Designing a nanobody against cytokinin riboside 5'-monophosphate phosphoribohydrolase

This site on cytokinin riboside 5'-monophosphate phosphoribohydrolase mixes greasy side chains with charged groups and exposed backbone, across helices and loops. A binder must cover the nonpolar surface without stranding polar groups away from water. All structures and binding outcomes here are computational predictions, and none comes from an assay.

Target sequence: MRRVCVFCGSSMGLSPVYAEAAAALGKLLAQRGIGLVYGGASVGTMGAVADAALAAGGEVIGVIPEALSSVEIAHGGLSELHVVADMHQRKAKMAALSDGFLALPGGAGTLEELFEVWTWAQLGLHGKPIGLVDVAGYYRGLVDFADHMVTEGFLGAGYRDLLLVDADVSALLDRFAEYEPPAPPKWS

Starting nanobody: EVQLVESGGGVVQPGGSLRLSCAASGSSISLSLMAWYRQAPGKQRELVALINIDGRTNSADSVKGRFTISRVNAKDTVYLQMNSLRPEDTALYYCYMLQNERGEVLEYWGQGTLVTVSS

In silico complex, binder last:
Amino acid sequence: MRRVCVFCGSSMGLSPVYAEAAAALGKLLAQRGIGLVYGGASVGTMGAVADAALAAGGEVIGVIPEALSSVEIAHGGLSELHVVADMHQRKAKMAALSDGFLALPGGAGTLEELFEVWTWAQLGLHGKPIGLVDVAGYYRGLVDFADHMVTEGFLGAGYRDLLLVDADVSALLDRFAEYEPPAPPKWS
Amino acid sequence: EVQLVESGGGVVQPGGSLRLSCAASGSSISLSLMAWYRQAPGKQRELVALINIDGRTNSADSVKGRFTISRVNAKDTVYLQMNSLRPEDTALYYCYMLQNERGEVLEYWGQGTLVTVSS
């Protein structure tokens, strides 16, 4: 596993626990020799994960749309920064550079990114692992609703199982290292 | 406009080899699932092999060990190396591309290249 894409927010949230988890993730990726791919911003938990990875000597690659560069304040100290035309190209580039995806706590934009790669996995477009970092129970409601989708017949149990959930980032990365994607839909 | 153009079909004896090529234009293949399908006369189109965006491949049992799909994203080209060809491999071979763009599933098909395996 060479690189992991991290989806996270442009804000810090109301508790210091979110920034602390972002920094811990950035440090852990660098200590494991895993490159960080992220949104390229210097603000919020995006900045926290990037700064921590860089401080620990890690590779950090950012991808930021030109129109958002001033609002998110593009990070000036990254290993690489890719400026792209729009959010569509941002998500596509981040996915292409990455061997797996992690979502930290964040808002609707973070969830949009998560749901896109989760949908891509269902379609068989990629076989990369997807993890949801449940910091301080932030994602309990989302996981409960995803399970509810399965119960109500709107989501297959196998599709739900593509989403790995843990509060322990080290455990998620261990599961990523062992990950075996299911057969593409055309064969199963 | 996205176009897929297949080439490399022809007539070959049993046990022979062919390499099919599929050149894409109007879109990069780097974030696309690419596949080869085939349709023999009087039969339904069937999936032969696929390759996803991370390079992981799957093949139909009937061609496993004989056919290899590959991609060169820098050339926007997908290949099907066909070895140990058999008469039952005779078919029109189609290139297929699947994308998901802004939540929309986009599918593209080539016009096909004919492979005939006969003595």

Numbering runs sequentially along each chain, without an antibody scheme. Each variant is made from, and compared with, the template: the best design so far.

Q: In the binder's CDR3 loop, N100 rests against the target's W120 and L123. How does N100D affect the thermodynamic favourability of binding?

A: It is predicted to go down, so the template stays. The variant has no reliable bound position. Aspartate resembles asparagine in shape, but its charge is probably costly beside these nonpolar residues.

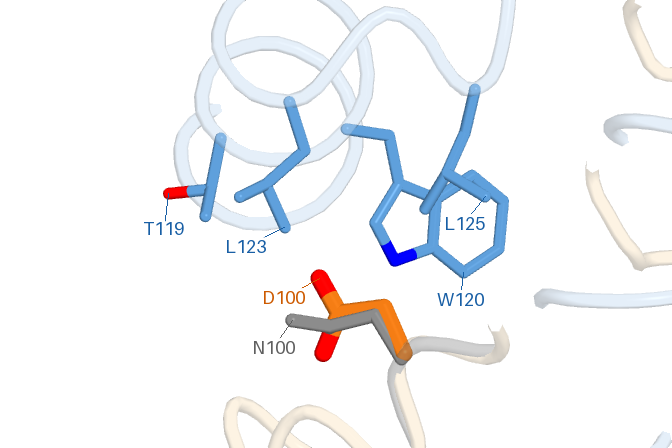
N100D overlaid on the template's pose near W120 and L123, with the old side chain gray, the new one orange and target residues blue. In every panel, a dashed line is a polar contact in that particular model; only those that persist from model to model count as bonds in the text.

Q: The binder's R102, also in CDR3, forms a salt bridge with the target's D86 and touches H88. Predict the direction in which R102G shifts affinity.

A: Downward; computed affinity drops, and the substitution is discarded. The docking becomes uncertain, plausibly because glycine offers D86 no positive charge and loosens the loop.

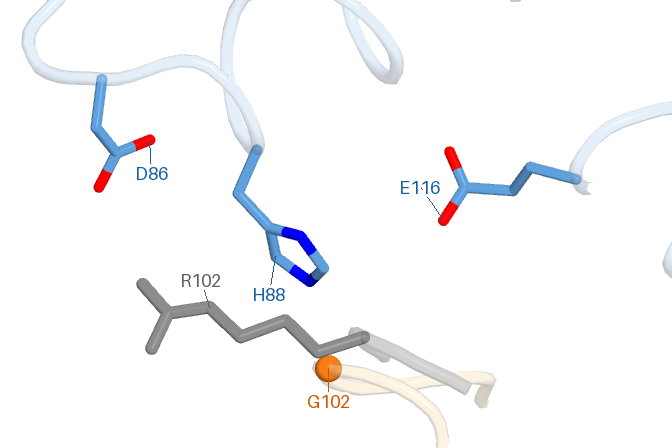
R102G overlaid on the template's pose, with target residues D86, H88 and E116.

Q: Could R102D, at that same position facing the target's D86 and H88, weaken the interaction?

A: Yes, it is predicted to, and arginine stays. Again no dependable pose emerges. Both replacements remove the positive charge, and aspartate may also repel D86.

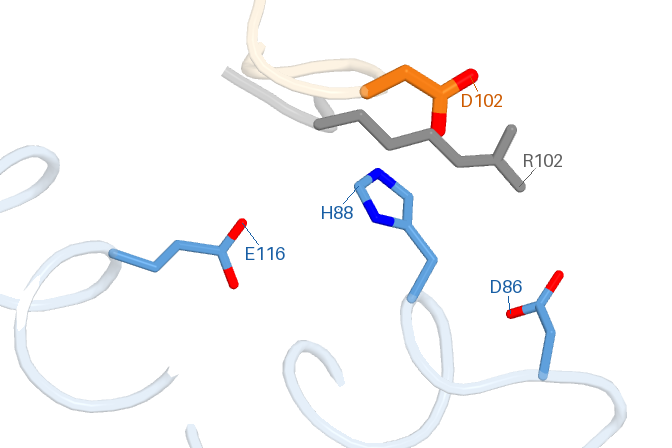
R102D overlaid on the template's pose, with target residues D86, H88 and E116.

Q: The binder's L31, in CDR1, leans on the target's helical A92. How does L31I look for binding?

A: Poor; modelled binding deteriorates, and leucine remains. The variant cannot be placed with confidence. These isomers differ only in branching, so shape may matter, but the contacts do not explain the loss.

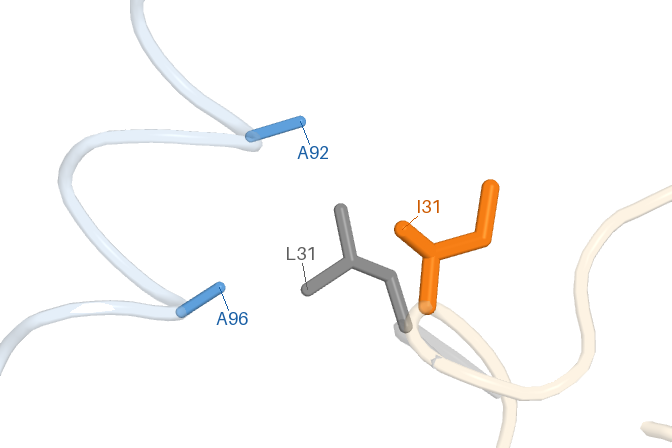
L31I overlaid on the template's pose, with target residues A92 and A96.

Q: The binder's N52, in CDR2, only grazes the target's G124–G127 loop. How does N52Y, together with L31I beside the target's A92, affect the favourability of binding?

A: It goes down in the prediction, and neither substitution is kept. The bound arrangement is uncertain. Tyrosine might crowd the loop, but L31I alone already fares worse, so N52Y cannot be judged separately.

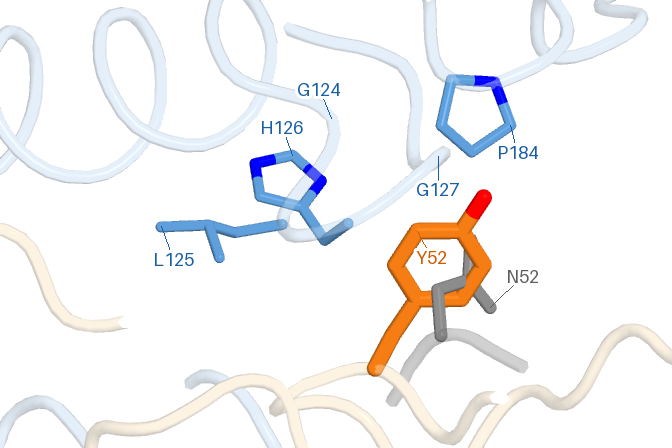
N52Y beside the target's G124–G127 loop and P184.

Q: The binder's I53, in CDR2, touches the target's L125 and H126 and shares a backbone-to-backbone hydrogen bond with L125. Predict which way I53M shifts affinity.

A: Sharply upward; predicted affinity rises greatly, and this becomes the template. M53 keeps those contacts and also reaches the target's W120, to which the binder's N100 gains a backbone hydrogen bond. Methionine's longer, flexible chain probably fits this nonpolar patch better.

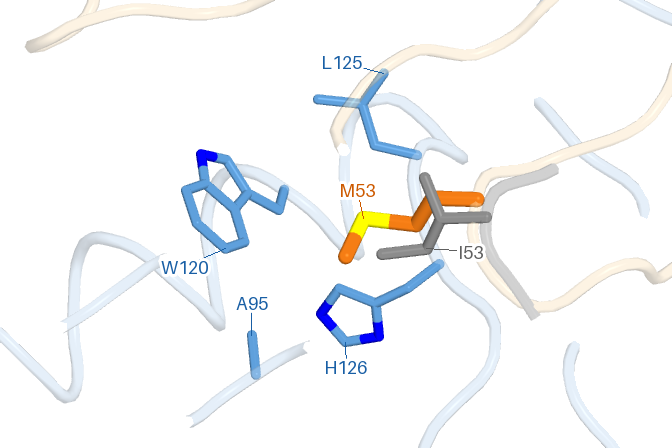
I53M with target residues A95, W120, L125 and H126.

Q: In this template, Y96 of the binder's CDR3 lies against the target's K186 and hydrogen-bonds to it. Could Y96Q weaken the interaction?

A: Unlikely; binding is expected to stay similar, and tyrosine is retained. Q96 makes no lasting target contact, suggesting that the tyrosine's contacts contribute little overall.

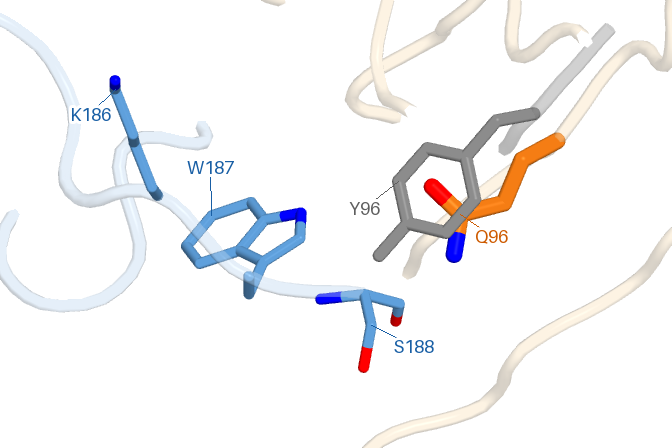
Y96Q with target residues K186, W187 and S188.

Q: The binder's N58, in CDR2, sits against the target's W187. How does N58S look for binding?

A: Unremarkable, with predicted binding about the same and the template unchanged. S58 still touches W187 and adds a hydrogen bond to it. That bond may merely replace one with water.

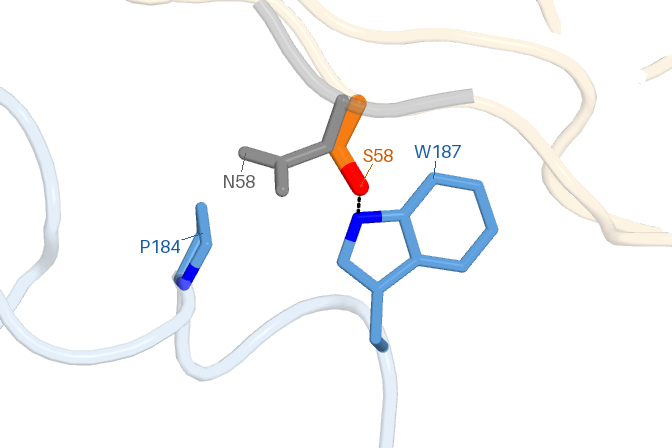
N58S with target residues P184 and W187.

Q: The binder's L31 now touches both A92 and W120 of the target. How does L31Y affect the favourability of binding?

A: Computed favourability goes down, so tyrosine is passed over. Y31 keeps A92 but loses W120. The binder's L98 also parts from the target's L125, and N100 loses its hydrogen bond to W120. The bulky ring may nudge the binder out of place.

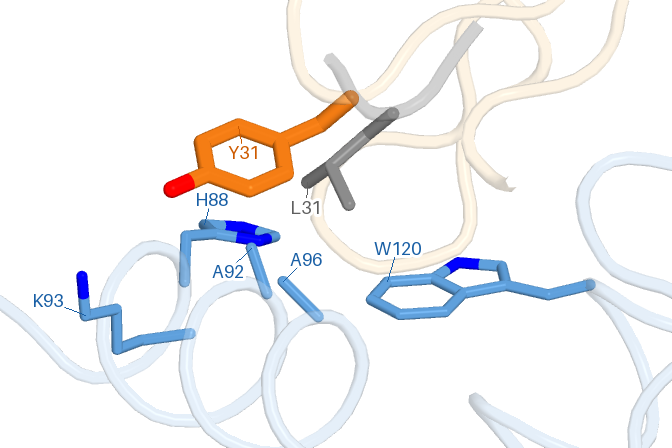
L31Y with target residues including H88, A92 and W120.

Q: The binder's E107, in CDR3, forms a salt bridge with the target's K186. Predict the direction in which E107D shifts affinity.

A: Steeply downward; modelled affinity drops a great deal, and glutamate stays. The variant finds no convincing pose. The charge is unchanged, so the likely problem is reach: aspartate is one carbon shorter.

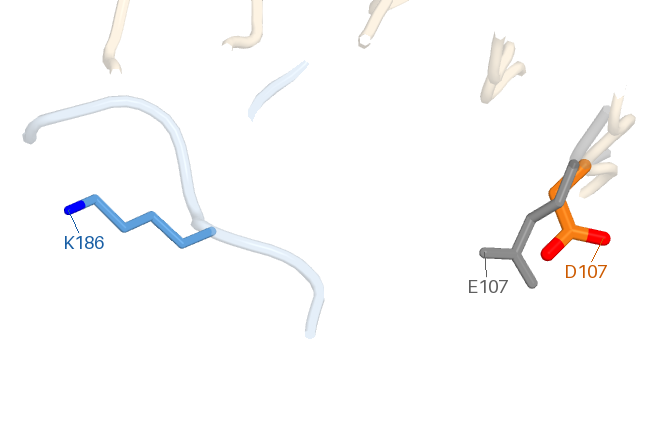
E107D with target residue K186.

Q: The binder's D54, in CDR2, touches the target's H126 and K128 and hydrogen-bonds to the backbone of G127. Could D54I weaken the interaction?

A: Yes, the predicted weakening is large, and the template stands. No trustworthy placement remains. Isoleucine's side chain can neither accept a hydrogen bond nor complement lysine's charge, which probably leaves this polar loop poorly matched.

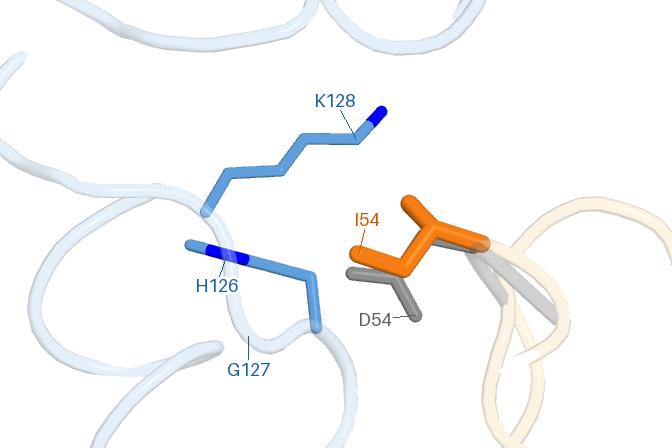
D54I overlaid on the template's pose, with target residues H126, G127 and K128.

Q: The binder's N100 contacts the target's W120 and L123, with a backbone hydrogen bond to W120. How does N100A look for binding?

A: Promising: predicted binding improves, giving a new template. A100 only brushes W120, L123 and L125, and the hydrogen bond is gone. Taken with N100D, this suggests that a small nonpolar group suits these surroundings better than a polar or charged one.

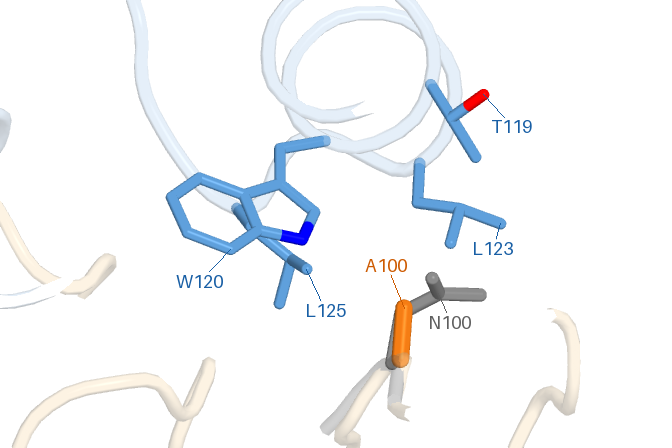
N100A with target residues T119, W120, L123 and L125.

Q: The binder's V105, in CDR3, rests on the target's L123. How does V105P affect the favourability of binding?

A: It is computed to go up, and proline is carried forward. P105 touches L123 only lightly, and the binder's N58 loses a contact with the target's P184, so contacts do not explain the gain. Proline may stiffen the loop in a suitable shape.

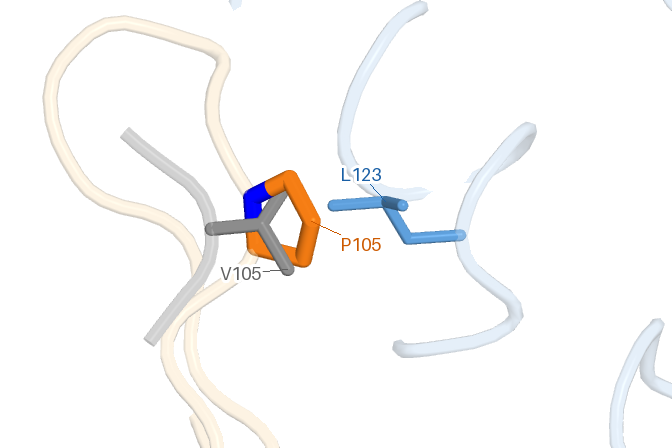
V105P with target residue L123.

Q: In the binder's CDR1, S30 has no lasting target contact, while L31 touches the target's A92 and W120. Predict how S30D and L31V together shift affinity.

A: Upward; predicted affinity rises, and both join the template. D30 also stays clear of the target, V31 keeps A92 and W120, and the binder's framework L47 loses contact with the target's K186. Valine may fit where the larger isoleucine and tyrosine fared worse, but neither substitution is tested alone, so credit cannot be assigned.

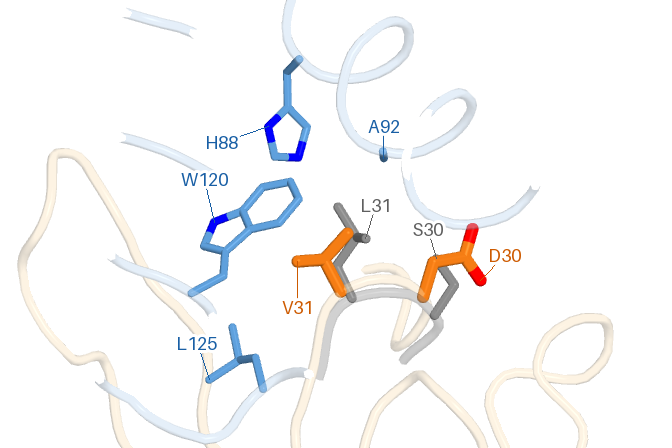
L31V and S30D with target residues H88, A92, W120 and L125.

Q: The binder's S32, in CDR1, just skims the target's L125. Could S32A weaken the interaction?

A: Yes, it is expected to, and serine stays. A32 skims L125 too, and the binder's M53 even gains contact with the target's A95. The contacts leave the loss unexplained; the hydroxyl may help shape the binder's own loop.

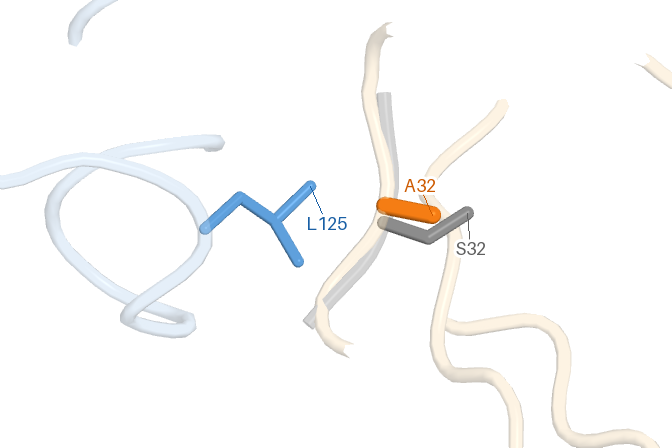
S32A with target residue L125.

The best design overall carries S30D, L31V, I53M, N100A and V105P. It is predicted to bind far better than the starting nanobody, with a confidently modelled interface.

Final sequence: EVQLVESGGGVVQPGGSLRLSCAASGSSIDVSLMAWYRQAPGKQRELVALINMDGRTNSADSVKGRFTISRVNAKDTVYLQMNSLRPEDTALYYCYMLQAERGEPLEYWGQGTLVTVSS

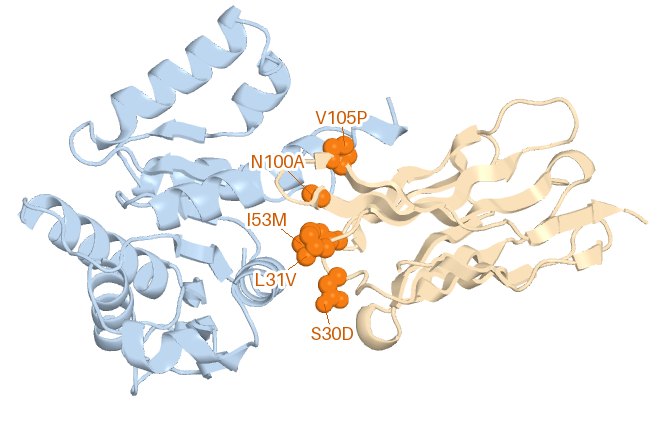
The whole final complex, with the target pale blue, the binder pale orange and side chains that differ from the start as orange spheres.

The predictions favor nonpolar cover for the target's A92, W120, L123 and L125. On the binder, that means methionine at 53, with its backbone bond to L125, alanine at 100, proline at 105 and valine at 31, though valine is tested only alongside D30. The binder's L98 also covers L125, while L47, L50 and A60 meet the target's W187; these four are never varied.

They also favor well-placed acids facing the target's lysines: the binder's D54 at G127 and K128, and E107 at K186. Positions 58 and 96 each tolerate the polar replacement tried. Serine is preferred at 32 and arginine at 102, although the latter's salt bridge is not among the final design's steady contacts.

The predictions argue against a negative charge at binder positions 100 or 102, glycine at 102, isoleucine or tyrosine at 31, a greasy side chain at 54 and a shorter acid at 107. Extra contacts or hydrogen bonds alone do not ensure better predicted binding.